A nanobody against a halobacterial polyketide cyclase family protein

The starting design is a 116-residue nanobody (VHH) that rests its three binding loops, CDR1 to CDR3, against strands and loops of a polyketide cyclase/dehydrase/lipid transport protein from Halobacteria.

Target: MPTHVSERQVRWWLDRNAIHDVTAHTQEETEFNLQVTLSSLPIHLIKEEPKGPIRVVGRSGLDSERARRLVRDDEQRAELLSQIGPVLATTPGFYTFLDEESRGCELREAETLQMEHRIYPDGASQQALMDSVMAIATGMRYLQNLLAASSPEESPELNRLESKSNHESEED

Starting design: QLQLVESGGGLVQAGGSMRLSCAASGTISDDEAGWHRQAPGKQRELVAKITRVGIKYDDSVKGRFTISRDNTKNTVYLQMNSLKVEDTAVYYCAARNDFTQRKEYWGQGTQVTVSS

Computed backbone of the complex, before any changes:
């Protein structure tokens, strides 16, 4: 009865007309850990145990200067939460605010919002996988747009920096 | 199994420079990855690491050491300048996938000895 969904099966299910840049991350403790790209958004497909779920994970940064200002002010934070709540409620799965050590935290301390949908073995299929990936990507995009729109930014340069900030700290 | 292999250690005069390399057997592009060191009689301590939100350095090496990562080579570097005798230690590379958060993978270590 228990079904093991392999990395090969997942790769077969991915619609490569929409999905790009499939990269595997080798981990001894996981069955697979893949990064894929949909609409320029990185989405992670992780299966930690043979009979466990596929974790479909997306992350949106809250560490831009603009996002930090919104989060620090009690009134603006409450407004932000009221705007992101409906997005998260309509995205399948669950979400977690993460601090800089990737621990669960409250919004005021958050550096990252993680959205995650889990596909359990008895529900695993191409349709389930692609629905999940597309739903997470849509949630990420909508949140990205919401964060860009909730400030009267005067400069496109500033918006580009905010969109990029969660990737610029790494030295190559 | 992910393997990490350090290289570049050895003997160097105080005030000199040295570059350590940590080659991973697989992709570590979204991992927390970094360097720790253990001097004789001391506990292992963080030297530098790359996280998803930024780079962190121990105060004792800030301004002298630079960590970087080359994702095309799956390699993490530690450039060490203005070396002091107190930097003498075994240097270990470590990595952990930020999404799984389960187990750090460690290299075997490379000795760095700074002579006066």
């Amino acid at each position: 009865m228990p079904t093991h969904v392999s990395e090969r099966q997942v790769r077969w299910w991915l619609d490569r007309n929409a999905i790009h840049d499939v990269t595997a991350h080798t981990q001894e403790e996981t069955e697979f850990n893949l990064q894929v790209t949909l609409s320029s958004l990185p989405i992670h497909l992780i299966k930690e145990e043979p009979k466990g779920p596929i974790r479909v994970v997306g992350r949106s940064g809250l560490d831009s200067e603009r996002a930090r200002r919104l989060v620090r002010d009690d009134e603006q934070r409450a407004e932000l939460l009221s705007q992101i709540g409906p997005v998260l409620a309509t995205t399948p799965g669950f979400y977690t605010f993460l601090d800089e050590e990737s621990r669960g935290c409250e919004l005021r301390e958050a550096e990252t919002l993680q959205m995650e949908h889990r596909i359990y073995p008895d529900g695993a299929s191409q349709q389930a996988l692609m629905d999940s990936v597309m739903a997470i990507a849509t949630g990420m995009r909508y949140l990205q747009n919401l964060l860009a729109a909730s400030s009267p930014e005067e400069s496109p340069e500033l918006n580009r920096l905010e969109s990029k900030s969660n990737h610029e700290s790494e030295e190559d | 199994q992910l393997q990490l292999v350090e290289s570049g250690g050895g003997l160097v005069q105080a005030g000199g420079s040295m570059r350590l390399s940590c080659a991973a057997s697989g992709t570590i592009s979204d991992d927390e990855a970094g360097w720790h060191r253990q001097a004789p009689g001391k506990q292992r301590e963080l030297v530098a690491k790359i996280t998803r939100v930024g780079i962190k350095y121990d105060d004792s090496v800030k301004g002298r050491f630079t960590i970087s990562r080359d994702n095309t080579k799956n390699t993490v570097y530690l450039q060490m300048n203005s070396l002091k005798v107190e930097d003498t230690a075994v240097y270990y590379c470590a990595a952990r996938n930020d999404f799984t958060q389960r187990k750090e993978y460690w290299g075997q270590g490379t000795q760095v000895t700074v002579s006066s």

Numbering is sequential along each chain and follows no antibody scheme. CDR1 lies against target His25, while CDR2 meets an acidic target loop around Glu100. In CDR3, Asp98 pairs with target Arg59, and Phe99 sits on the target's strand residues His44, Ile46, Val57 and Arg59.

All structures and effects on binding here are computed, not measured. Each variant mutates the incumbent, the best binder so far, and is compared with it.

Q: True or false: Q101S is predicted to cost the binder some binding.

A: True, predicted binding falls. Gln101 in CDR3 only grazes target Glu101 and Ser102, yet with serine the binder cannot be placed reliably. Such faint contacts do not explain the loss.

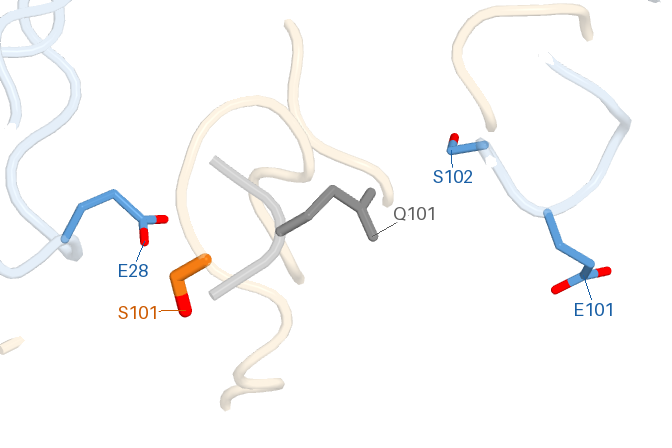
Q101S, with the old side chain in gray, the new one in orange, and target Glu28, Glu101 and Ser102 in blue. Each close-up shows one of several predicted models, with close polar atoms joined by dashes; the description keeps to bonds found in a majority of the models.

Q: Should the D31Y variant be considered a downgrade from the incumbent?

A: No, it is a predicted upgrade and becomes the incumbent. Asp31 in CDR1 brushes target Gln27, and tyrosine adds only a light touch on target Glu29. The pose shifts, however: binder Thr27 gains a hydrogen bond to the backbone of target Thr26, binder Asp30 bonds to target Asn33, and binder Arg52 settles against target Arg59, while binder Tyr105 stops packing against target Glu28. Removing a negative charge near an acidic loop may help.

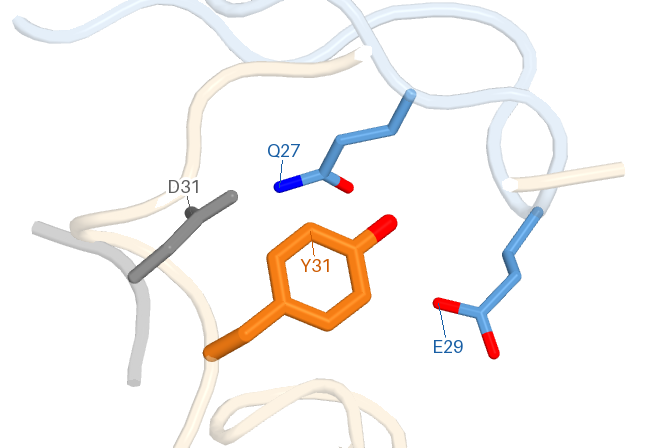
D31Y beside target Gln27 and Glu29.

Q: Would R96G with Y105H be expected to raise or lower binding?

A: Lower it, most likely by a lot. In the incumbent's CDR3, Arg96 hydrogen-bonds to the backbone of target Glu101, and Tyr105 bonds to and rests on target Glu29. The variant has no dependable pose. Glycine may loosen the loop, but neither mutation can be blamed alone.

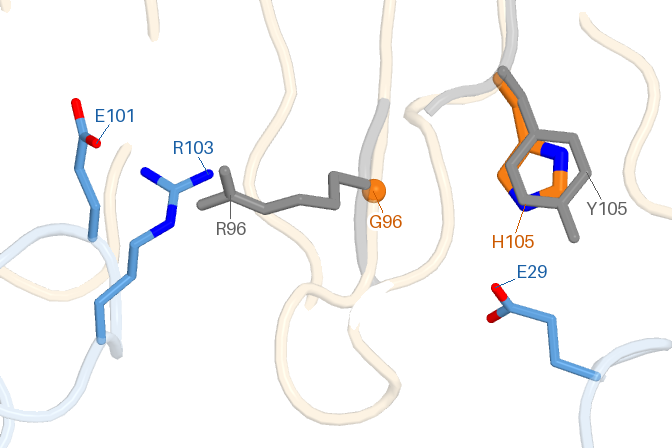
R96G and Y105H laid onto the earlier pose, with target Glu29, Glu101 and Arg103.

Q: Suppose D98Y and F99Y were present. Would the nanobody become a poorer binder?

A: Yes, a far poorer one in the prediction. Binder Asp98 forms a salt bridge with target Arg59 and a hydrogen bond with target Ser102, while binder Phe99 covers the strands. With both replaced, no convincing placement emerges, perhaps because adjacent tyrosines crowd the site.

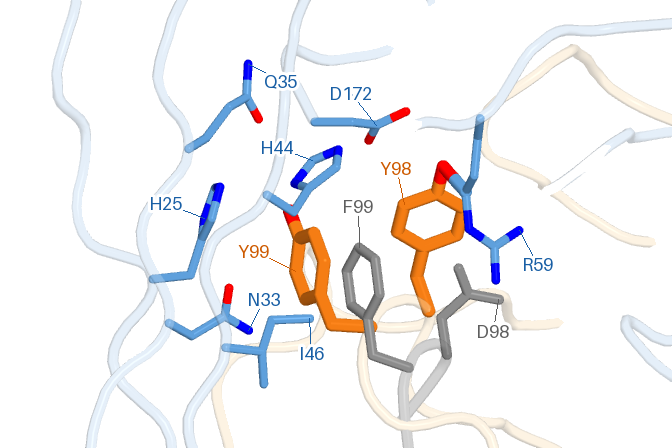
D98Y and F99Y, with target residues including His44, Ile46 and Arg59.

Q: Does D98T raise, lower or preserve predicted binding?

A: It raises it, and the mutation is kept. Threonine trades the salt bridge to target Arg59 for a hydrogen bond and retains the backbone bond to that residue. It nestles against target Ser102, which now bonds to binder Glu32. A compact polar side chain seems to serve better here than a charge.

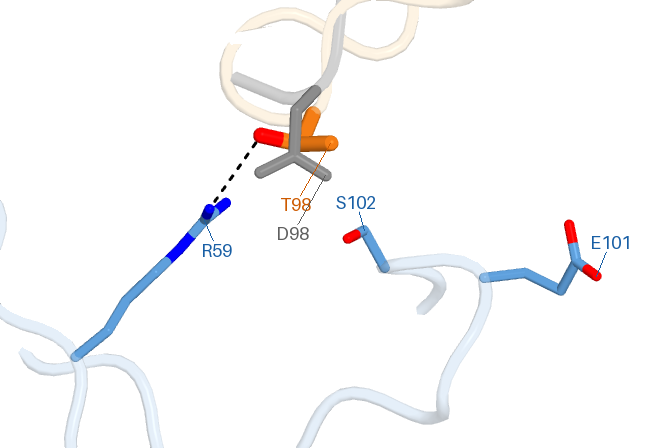
D98T with target Arg59, Glu101 and Ser102.

Q: True or false: S29N would weaken modelled binding.

A: True, and severely. Ser29 in CDR1 skims target His25, whereas asparagine finds no lasting partner. Binder Thr27 loses its hydrogen bonds to target Thr26, and binder Asp30 its bond to target Asn33, suggesting that the small serine supports the loop's shape.

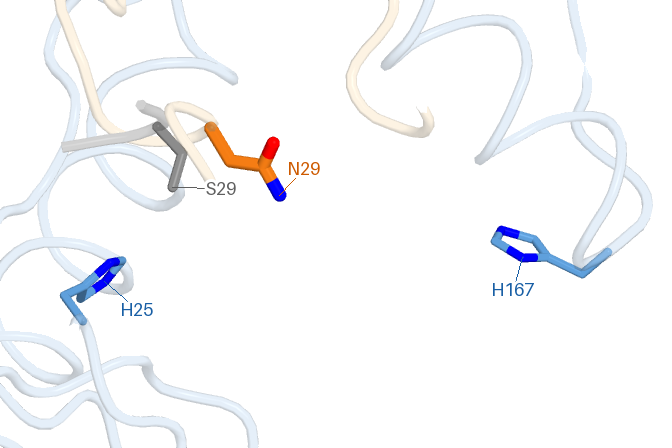
S29N with target His25 and His167.

Q: Is the variant with E32V and R102K a step down?

A: No, a predicted step up, and both mutations join the incumbent. In CDR1, valine gives up the bond to target Ser102 but lies against target Glu101 without Glu32's like charge. Binder Lys49 now also leans on that glutamate. In CDR3, Arg102's salt bridges to target Glu48 and Glu49 vanish, and lysine holds no stable contact. Relief of repulsion is a plausible cause, though the mutations are not tested separately.

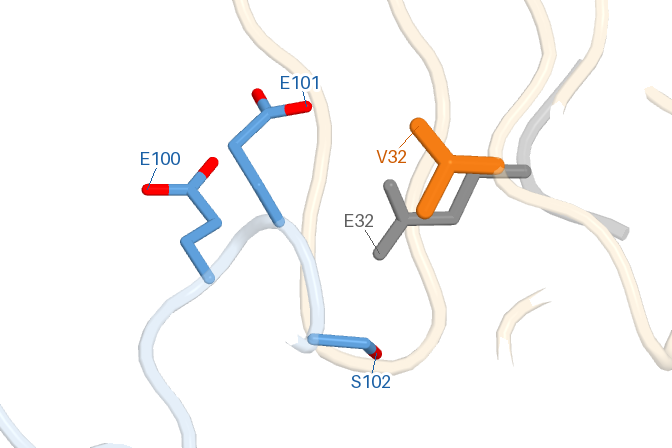
E32V with target Glu100, Glu101 and Ser102.

Q: Should we expect T27N with K49N to raise or lower binding?

A: Lower it, most likely. Thr27 in CDR1 rests on target His25 and bonds to the backbone of target Thr26, while Lys49 in CDR2 forms a salt bridge with target Glu101. Both asparagines make only glancing contact. Binder Arg96 also loses its salt bridge to target Glu101, and binder Arg52 its bond to target Thr112. Either mutation could be responsible.

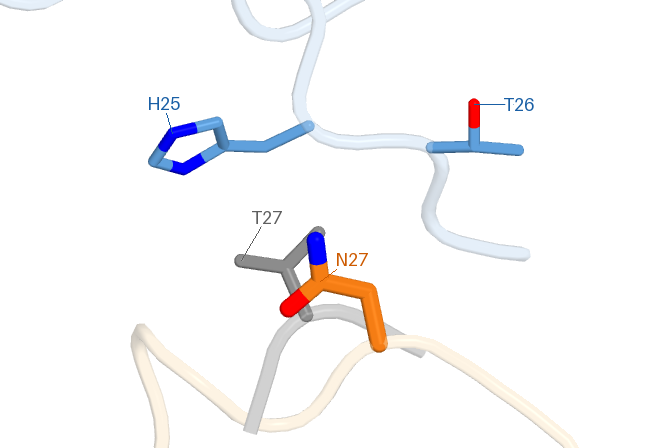
T27N beside target His25 and Thr26.

Q: Suppose the binder carried N97D and T98Q. Would it bind less well?

A: Yes, it is predicted to bind far less well. Asn97 in CDR3 hydrogen-bonds to target Gln27 and lies against target Glu29, but aspartate hardly reaches the former. Glutamine keeps Thr98's contacts, yet binder Val32, Arg52 and Val53 lose contacts with target Glu101, Thr112 and Glu100, respectively. Both a new charge near an acidic loop and extra length at position 98 may contribute.

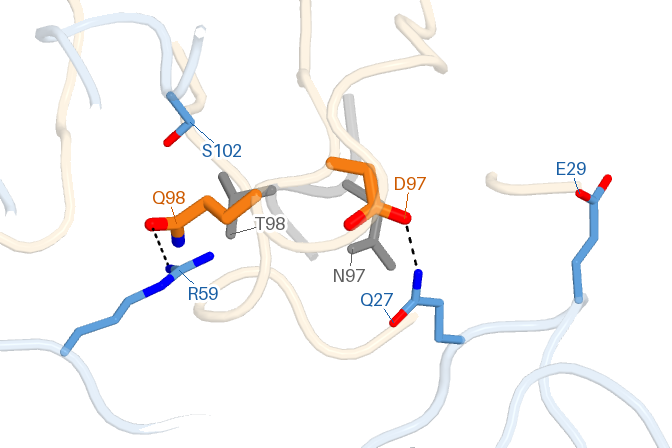
N97D and T98Q with target Gln27, Glu29, Arg59 and Ser102.

Q: Is predicted binding raised, lowered or preserved by D30T with Y105H?

A: It is lowered. Asp30 in CDR1 packs against and hydrogen-bonds to target His25 and Gln27; threonine keeps only the packing with the first and the bond with the second. Binder His105 still bonds to target Glu29 but lacks tyrosine's packing. Binder Thr51 also slips off target Glu100, and binder Arg96 loses its salt bridge. The cost may be spread over both sites.

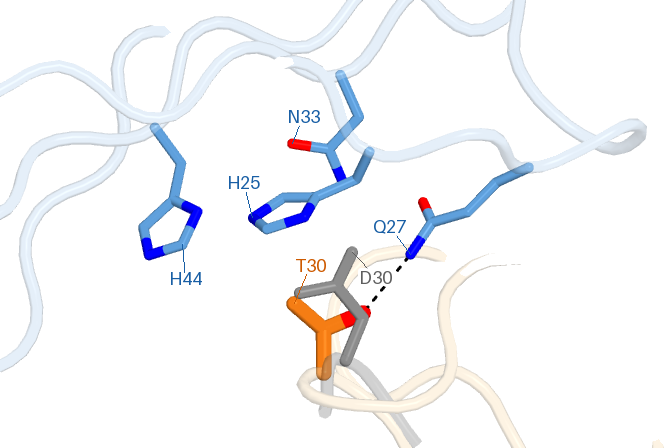
D30T, with the old binder laid onto the new pose, near target His25, Gln27, Asn33 and His44.

Q: True or false: T98W would cost some predicted binding.

A: True, a great deal. Tryptophan presses against target Arg59 and Ser102 and keeps the backbone bond to the arginine, but loses threonine's side-chain bond. Binder Val32, Arg52 and Val53 shed the same contacts as in the variant containing T98Q. This lone mutation suggests that bulk here pushes the neighbouring loops out of place.

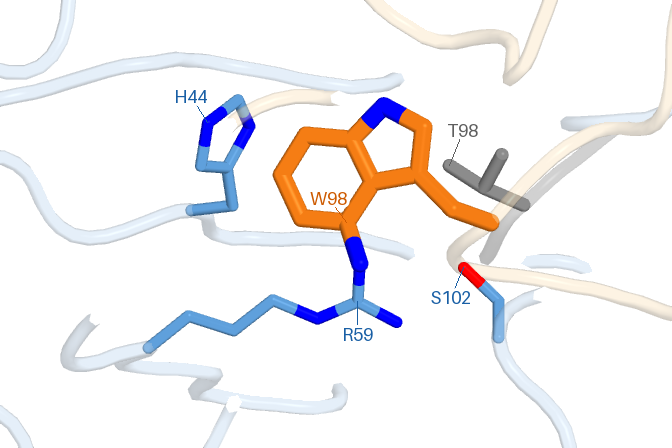
T98W with target His44, Arg59 and Ser102.

Q: Should K103H count as a downgrade?

A: No, it is predicted to be a lateral move, and the incumbent stays. Lysine and histidine at this CDR3 position both merely brush target Glu29, so there seems little to gain or lose.

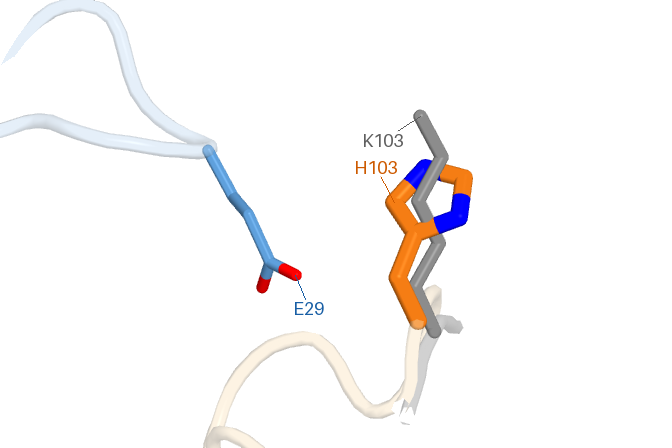
K103H near target Glu29.

Q: Relative to the incumbent, would F99Y with Q101S raise or lower binding?

A: Neither; predicted binding is about unchanged, and the pair is not kept. Binder Tyr99 retains phenylalanine's strand contacts and adds a hydrogen bond to target His44. Binder Gln101 bonds to the backbone of target Ser102, whereas serine only grazes target Glu29, and binder Arg96 loses its salt bridge. A gain may offset a loss, or both mutations may be harmless here. Tyrosine's fit at 99 hints that D98Y was the trouble in the earlier pair, although the background differs.

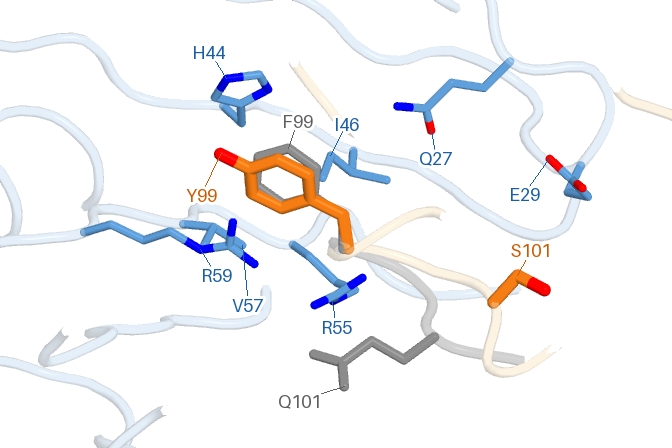
F99Y and Q101S, with target residues including Glu29, His44, Ile46, Val57 and Arg59.

Q: With V53G and T98H in place, would this be a poorer binder?

A: Yes, poorer as modelled. Val53 in CDR2 fits against target Asp63, Glu100 and Glu111, and glycine leaves only traces of that contact. Histidine preserves Thr98's contacts, but binder Val32 and Thr51 come away from target Glu101 and Glu100. Lost packing, added bulk or both could account for the drop.

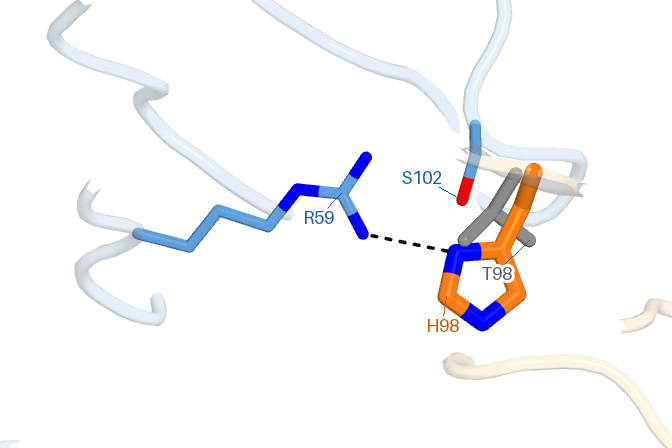
T98H with target Arg59 and Ser102.

Q: Does T27N with T100M raise, lower or preserve binding?

A: It lowers predicted binding sharply. Binder Asn27 lies against target His25 and Thr26 without threonine's bonds to the target backbone. In CDR3, methionine stays against target Glu48 and reaches target Thr30, but forfeits Thr100's hydrogen bond to target Glu29. Binder Arg52 also stops packing against target Arg59. Packing seems a poor substitute for these bonds, though each mutation's share is unknown.

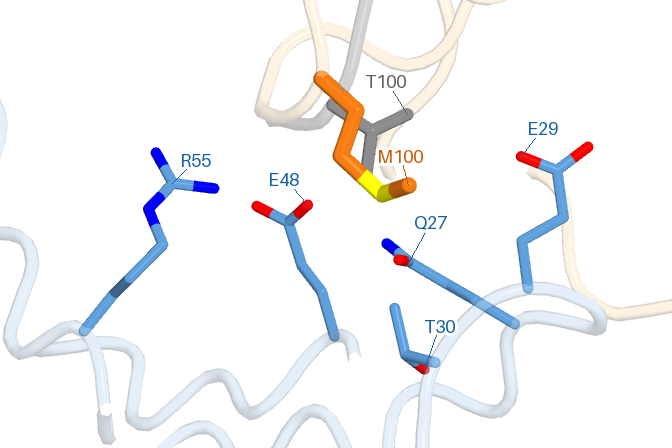
T100M, with target residues including Glu29, Thr30 and Glu48.

Q: True or false: K49R is expected to reduce binding.

A: False; predicted binding is retained, and the incumbent stays. Arginine reproduces lysine's packing and salt bridge with target Glu101, so either long, positive side chain appears to serve.

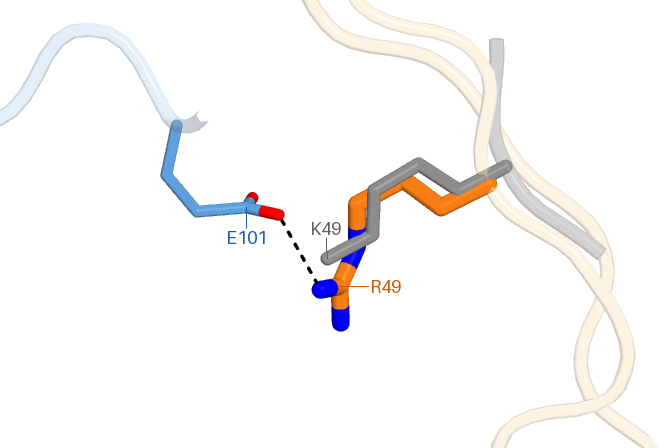
K49R beside target Glu101.

The best design overall carries D31Y, E32V, D98T and R102K. Its predicted binding is far better than the starting design's, and its interface is modelled with confidence.

Final design: QLQLVESGGGLVQAGGSMRLSCAASGTISDYVAGWHRQAPGKQRELVAKITRVGIKYDDSVKGRFTISRDNTKNTVYLQMNSLKVEDTAVYYCAARNTFTQKKEYWGQGTQVTVSS

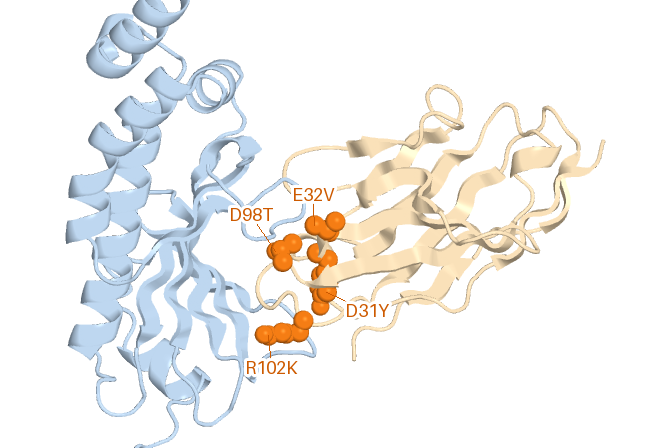
The final complex, with the target in pale blue, the binder in pale orange and the side chains changed from the start as orange spheres.

Against this target, the predictions favor an aromatic ring at binder position 99, lying across target His44, Ile46, Val57 and Arg59. Beside it they favor a small, neutral hydrogen-bonding residue, Thr98. Every variant with a larger side chain there fares worse, although only tryptophan is tested alone.

Around target Glu100 and Glu101, the favored design offers positive charge from Lys49 (or arginine), Lys56 and Arg96, with nonpolar packing from Val32 and Val53. Along the target loop from His25 to Glu29, it offers hydrogen bonds from Thr27, Asp30, Asn97, Thr100 and Tyr105, with serine preferred to asparagine at binder position 29 and tyrosine to aspartate at 31. Binder position 103 tolerates histidine, and the salt bridges of binder Arg102 appear dispensable.

The predictions argue against bulk at binder position 98, acidic side chains facing the target's glutamates, and changes that disturb CDR1's bonds to the target backbone. Much of this evidence comes from paired mutations, so it speaks more firmly about patches of the interface than about single residues.